# Antibody design against a Gemmiger DUF6275 family protein

The target, a DUF6275 family protein from Gemmiger: MNEKDFTDRVRQMVSDYTNEHLDPTDGKRIRPEDVFIVWQCKTLQNSKAMASTVLPDGMYYEVTYDGDKHRFYLDAYKKFENRCIPA

The starting antibody Fv, with its heavy chain (HC) and light chain (LC) each numbered sequentially: VH: EVQLLESGGGLVQPGGSLRLSCAASGFTLSIHSMNWVRQAPGKGLEWVSSINVIFNANYYADSLKGRFTISRDNSKNTLYLQMNSLRAEDTAVYYCARSGSVTIDIWGQGTLVTVSS VL: QSVLTQPPSASGTPGQRVTISCTGTSSNIDDSFFVSWYQQLPGTAPKLLIYGNRFRASGVPNRFSGSKSGTSASLAISGLRSEDFADYYCGTLDLSSMKQVFGGGTRLEIK

All structures and effects on binding described here are computed predictions, not measurements.

## The HC edge and the first LC loop

Problem: What happens with HC S30→T, in CDR-H1?

Solution: Predicted binding is about the same, so the starting design remains the baseline, the best design so far. Serine and threonine both only graze target N82, and the added methyl group seems to find no use. Elsewhere, LC Y51 loses its hydrogen bond to target K28 at no evident cost.

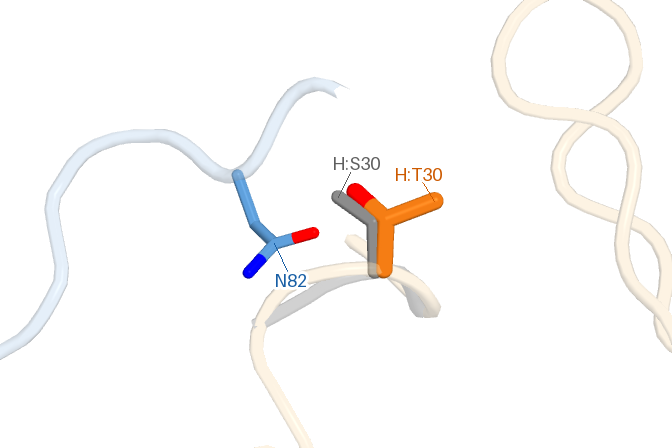
HC S30→T beside target N82, with the old side chain gray, the new one orange and the target blue. Throughout, dashed lines are the polar contacts of just the one model drawn; only those that persist from model to model count as bonds in the text.

Problem: How does a long, charged side chain fare there, with HC S30→R?

Solution: It gives a predicted loss and is dropped. Arginine rests against target N82, which serine hardly reaches. That closer contact does not explain the result, though confining a flexible, charged side chain may cost more than it returns.

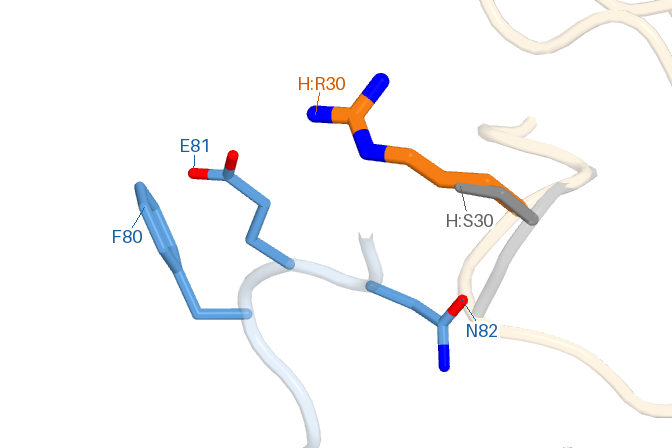
HC S30→R near target F80, E81 and N82.

Problem: What does LC F34→E, in CDR-L1, do?

Solution: The predicted loss is large. Phenylalanine lies against target D34, F36 and V54, whereas the glutamate variant cannot be placed reliably on the target. An acid probably suits neither the hydrophobic surface nor the nearby aspartate. The baseline keeps its ring.

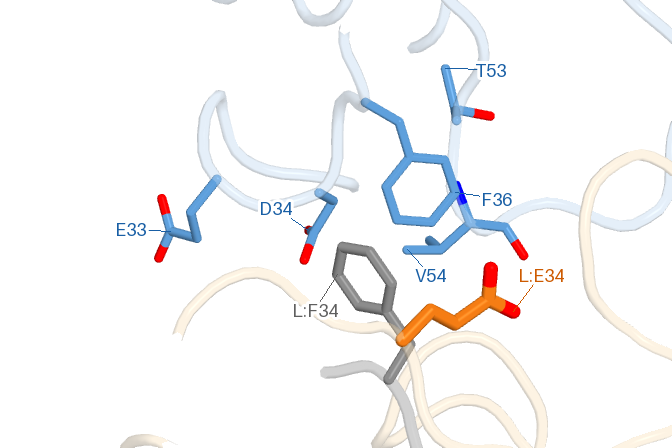
LC F34→E with target E33, D34, F36 and V54.

## CDR-H3 and the second loops

Problem: In CDR-H3, what follows from HC S101→G?

Solution: A predicted gain follows, and this variant becomes the baseline. Serine touches target F36 and hydrogen-bonds to target S52. Glycine gives up these contacts and only brushes target L55 and P56, so the contacts alone do not explain the gain. Perhaps glycine lets the loop settle more comfortably, or avoids burying a hydroxyl beside hydrophobic residues.

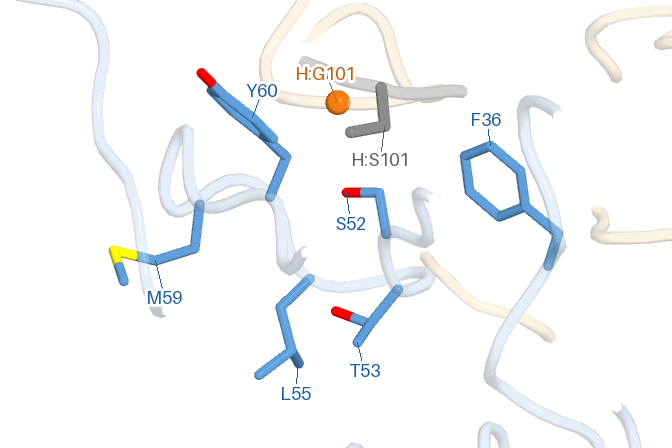
HC S101→G among target F36, S52, L55 and Y60.

Problem: How do HC G100→Q in CDR-H3 and LC F55→I in CDR-L2 fare together?

Solution: They bring a large predicted loss, and neither is kept. Where glycine skims target L55 and P56, glutamine presses on P56 and hydrogen-bonds to the backbone of target P56 and G58. Meanwhile, LC F55 spans target K28, R29, I30 and V54, but isoleucine reaches only K28. Losing the broad ring may outweigh the new bonds, or glutamine may itself strain the loop.

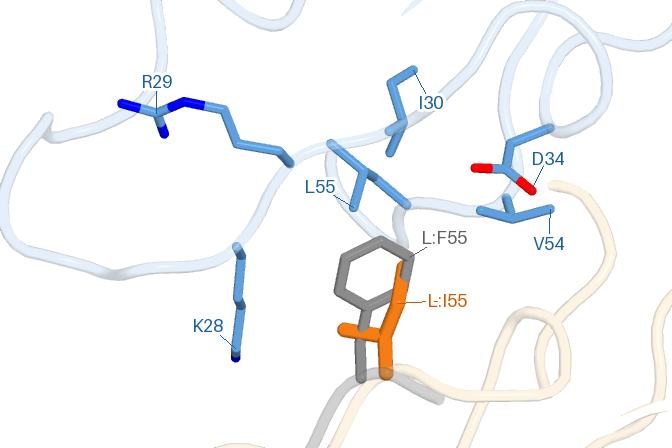
LC F55→I facing target K28, R29, I30 and V54.

Problem: What is the effect of HC I54→W in CDR-H2 with LC R54→E in CDR-L2?

Solution: The pair shows a predicted loss, so the baseline stands. Isoleucine just reaches target V38 and M50, while tryptophan sits against them and target F36. LC R54 forms a salt bridge with target D34 while lying against the like-charged target R31. Glutamate reverses this, pairing with R31 but approaching D34. Either charge thus meets both attraction and repulsion, and the loss cannot be assigned to one change.

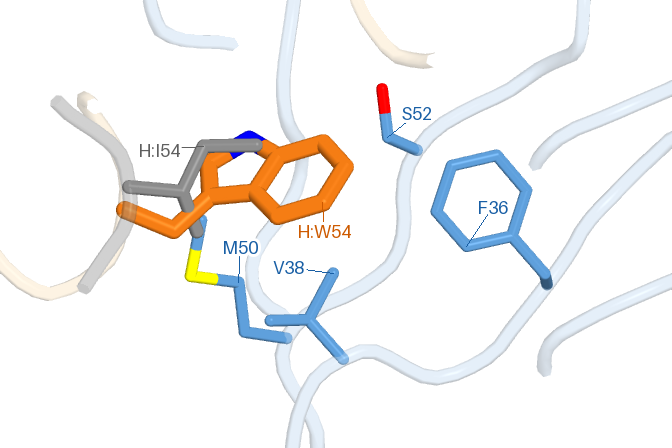
HC I54→W with target F36, V38 and M50.

Problem: Within CDR-L2, what if LC F55→I accompanies LC R56→K?

Solution: The result is a predicted loss, and both changes are discarded. Isoleucine again keeps only target K28 from the ring's footprint. The backbone hydrogen bond from LC R56 to that lysine fades to a glancing contact, although LC Y51 now meets target V54. Both variants containing LC I55 lose ground, which suggests that the ring matters, but neither isolates it.

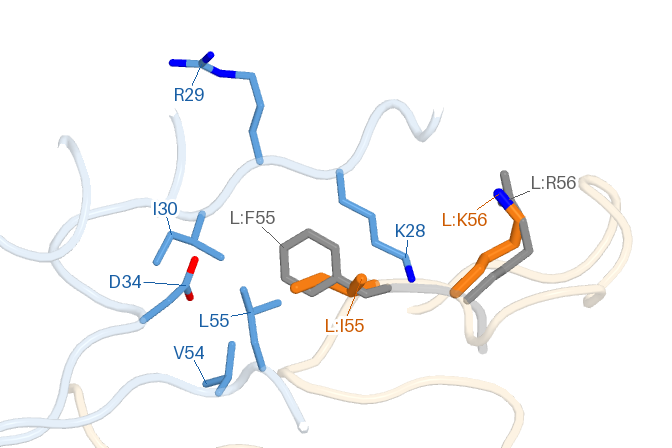
LC F55→I and LC R56→K near target K28, R29, I30 and V54.

## Around target F36

Problem: How does LC L95→E, in CDR-L3, affect the design?

Solution: It causes a large predicted loss, so leucine stays. Leucine leans on target F36, while glutamate finds no lasting partner. HC V102 also loses its contact with target F36, and LC R56 its backbone hydrogen bond to target K28. A charge beside this aromatic ring appears to unsettle the wider interface.

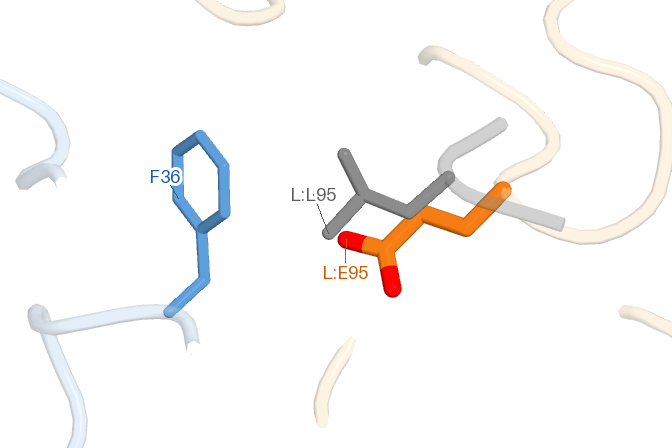
LC L95→E beside target F36.

Problem: What comes of HC V102→A in CDR-H3 together with LC Y51→L in the framework?

Solution: This variant suffers a large predicted loss and is set aside. In the baseline, valine meets target F36, and tyrosine covers target L55 and P56 while hydrogen-bonding to target K28. The variant has no dependable modelled position on the target. Shrinking both side chains plausibly leaves gaps, but their separate costs are unknown.

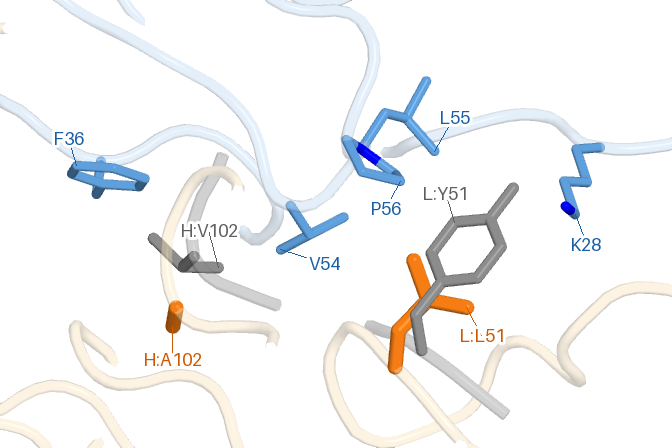
LC Y51→L and HC V102→A with target K28, F36, L55 and P56.

Problem: How does the design respond to HC G100→A in CDR-H3 plus LC S32→Y in CDR-L1?

Solution: There is a predicted gain, and both changes enter the baseline. Alanine turns glycine's faint contact with target P56 into real packing. Tyrosine does the same for serine's with target F36, and adds a hydrogen bond to the backbone of target I37. LC R56 loses its backbone bond to target K28. Either change, or both, may help by filling unused space.

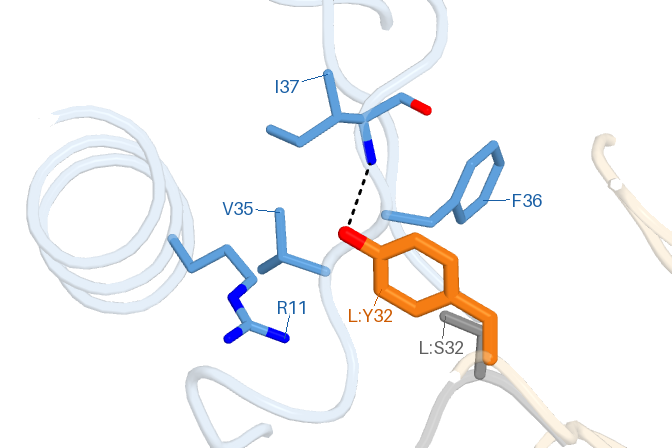
LC S32→Y among target R11, V35, F36 and I37.

Problem: What do the adjacent CDR-H3 changes HC V102→S and HC T103→L produce?

Solution: They produce a large predicted loss and are not carried forward. Valine rests on target F36 and threonine lightly touches target V54, but after the changes the binding arrangement is uncertain. Both variants that replace HC V102 fare badly, consistent with a need for its hydrophobic bulk, although each includes another change.

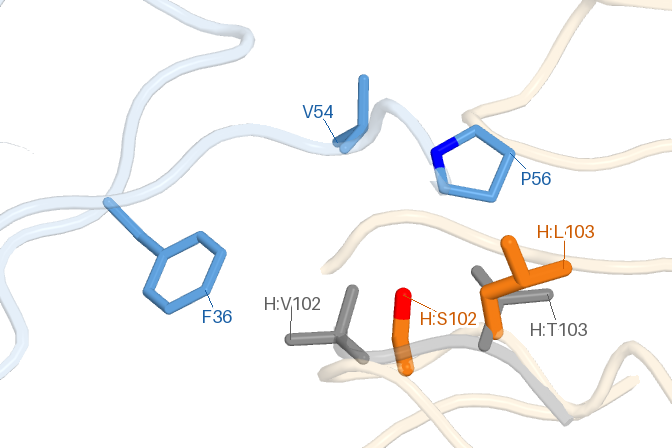
HC V102→S and HC T103→L, laid onto the baseline's pose, with target F36, V54 and P56.

Problem: What does adding a hydroxyl through LC F34→Y do?

Solution: The prediction holds level, and phenylalanine stays. Tyrosine preserves the packing against target D34, F36 and V54, and trades packing on target E33 for hydrogen bonds to the backbone of target E33 and V35. Those bonds may only repay the cost of taking the hydroxyl out of water.

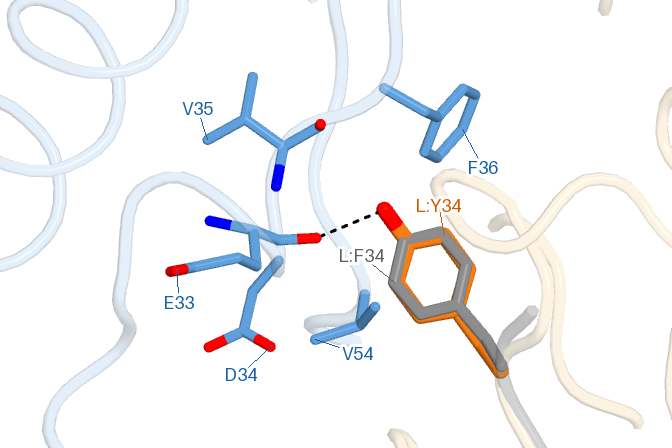
LC F34→Y with target E33, D34, V35 and F36.

## The first loops and their neighbours

Problem: What results from HC I31→P in CDR-H1 with LC Q100→W in CDR-L3?

Solution: The pair earns a predicted gain and joins the baseline. Isoleucine contacts target K79 and E81, whereas proline contacts target K79 and F80. HC S30 gains a hydrogen bond to the backbone of target N82, and HC V53 and HC R72 close against that residue. Neither side chain at LC position 100 engages the target consistently. Proline reshaping its loop is therefore the likelier cause, but tryptophan could act indirectly.

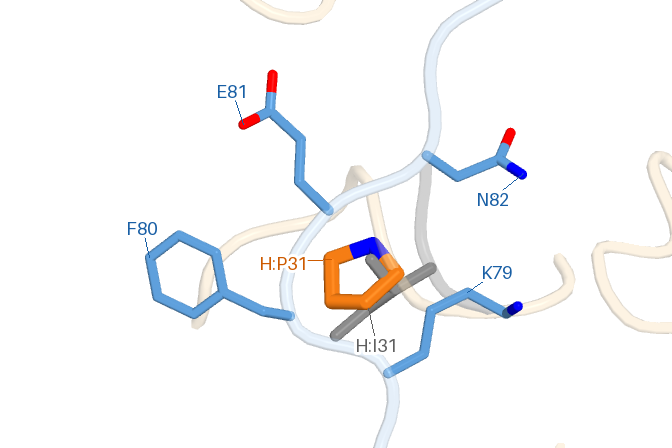
HC I31→P along target K79, F80, E81 and N82.

Problem: How does the reversal HC P31→I fare alongside LC F34→L?

Solution: A large predicted loss leaves the baseline in place. Isoleucine swaps target F80 for E81 again. Target N82 loses its backbone hydrogen bonds with HC S30 and HC R72, and its packing with HC V53. Leucine holds target F36 and V54 but not D34. New contacts of LC Y32 with target E33 and LC Y51 with target V54 evidently do not compensate. Both changes may contribute.

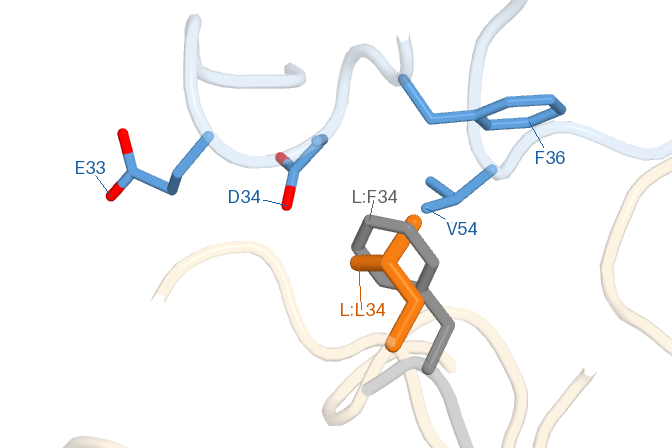
LC F34→L near target E33, D34, F36 and V54.

Problem: What happens when the side chain's branch point moves with HC I54→L, in CDR-H2?

Solution: Little changes in predicted binding, so isoleucine remains. It touches target V38, while leucine also reaches target F36, M50 and Y60. The wider footprint brings no clear benefit, and the contacts do not show why.

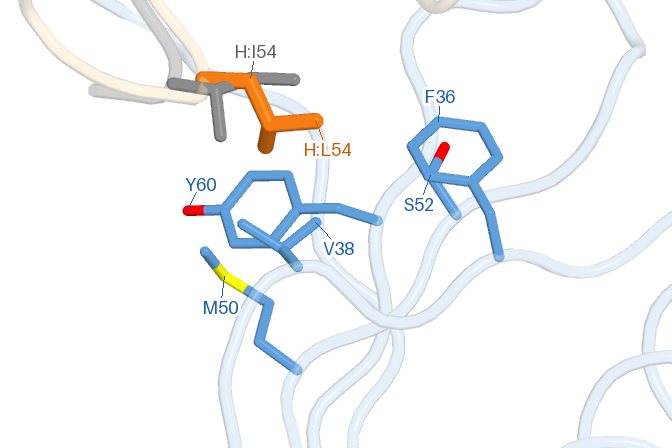
HC I54→L among target F36, V38, M50 and Y60.

Problem: How does LC F34→Y behave on the present baseline?

Solution: Once more the prediction is essentially unchanged, and the baseline stands. Both rings lie against target D34, F36 and V54, and tyrosine adds hydrogen bonds to the backbone of target E33 and V35. Taken with the glutamate and leucine variants, this suggests that the aromatic ring is what counts.

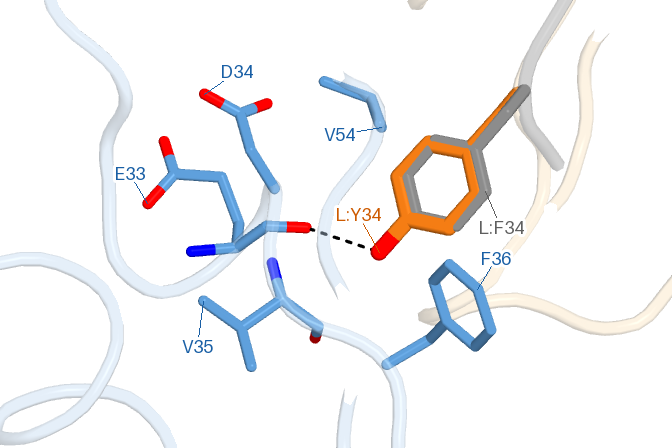
LC F34→Y beside target E33, V35, F36 and V54.

Problem: What is the effect of restoring two starting residues, HC P31→I and HC A100→G?

Solution: The effect is a predicted loss, so proline and alanine stay. Isoleucine again shifts from target F80 to E81, and glycine scarcely meets target P56. HC S30 and HC V53 lose their hold on target N82, as does HC I54 on target V38. At least one of proline and alanine therefore appears useful, though this variant cannot say which.

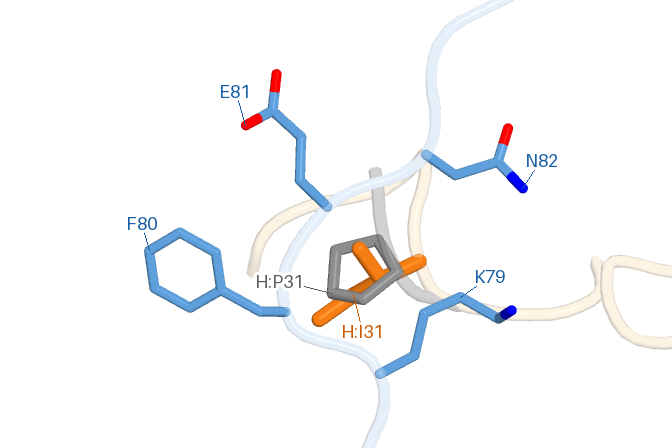
HC P31→I along target K79, F80, E81 and N82.

## The whole interface

The best design overall combines HC I31→P, HC G100→A, HC S101→G, LC S32→Y and LC Q100→W. It shows a large predicted gain over the start, and its interface is modelled with confidence.

Its sequence: VH: EVQLLESGGGLVQPGGSLRLSCAASGFTLSPHSMNWVRQAPGKGLEWVSSINVIFNANYYADSLKGRFTISRDNSKNTLYLQMNSLRAEDTAVYYCARSAGVTIDIWGQGTLVTVSS VL: QSVLTQPPSASGTPGQRVTISCTGTSSNIDDYFFVSWYQQLPGTAPKLLIYGNRFRASGVPNRFSGSKSGTSASLAISGLRSEDFADYYCGTLDLSSMKWVFGGGTRLEIK

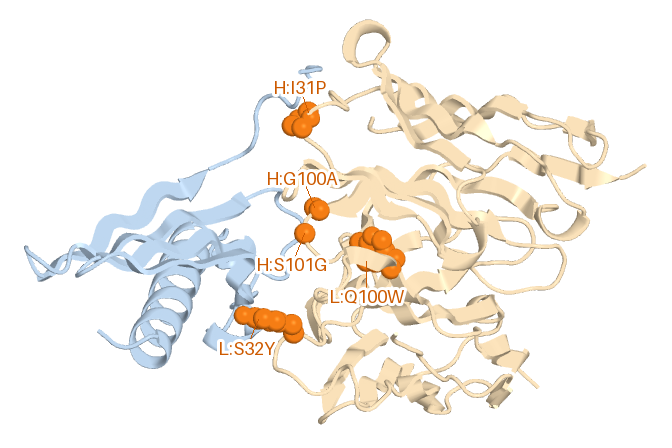
The final complex, with the target pale blue, the binder pale orange and side chains that differ from the start as orange spheres.

The predictions favor hydrophobic cover for target F36 and V54: an aromatic ring at LC 34, leucine at LC 95 and probably valine at HC 102. LC Y32 extends that cover and, in the final model, hydrogen-bonds to target R11 and the backbone of target I37. Near target L55 and P56, they favor small CDR-H3 residues, glycine at HC 101 and possibly alanine at HC 100, alongside LC Y51.

On one flank, the favored design keeps the broad ring of LC F55 across target K28 to I30, and LC R54 paired with target D34. On the other, HC P31 sits on target K79 and F80, while the polar HC residues S30, N56, R72 and N74 hydrogen-bond to target N82.

The predictions argue against acids beside target F36 and arginine at HC 30. Less certainly, because the changes come in pairs, they argue against shrinking HC V102, LC F34, LC Y51 or LC F55. Extra hydrogen bonds or a wider footprint do not by themselves ensure a predicted gain.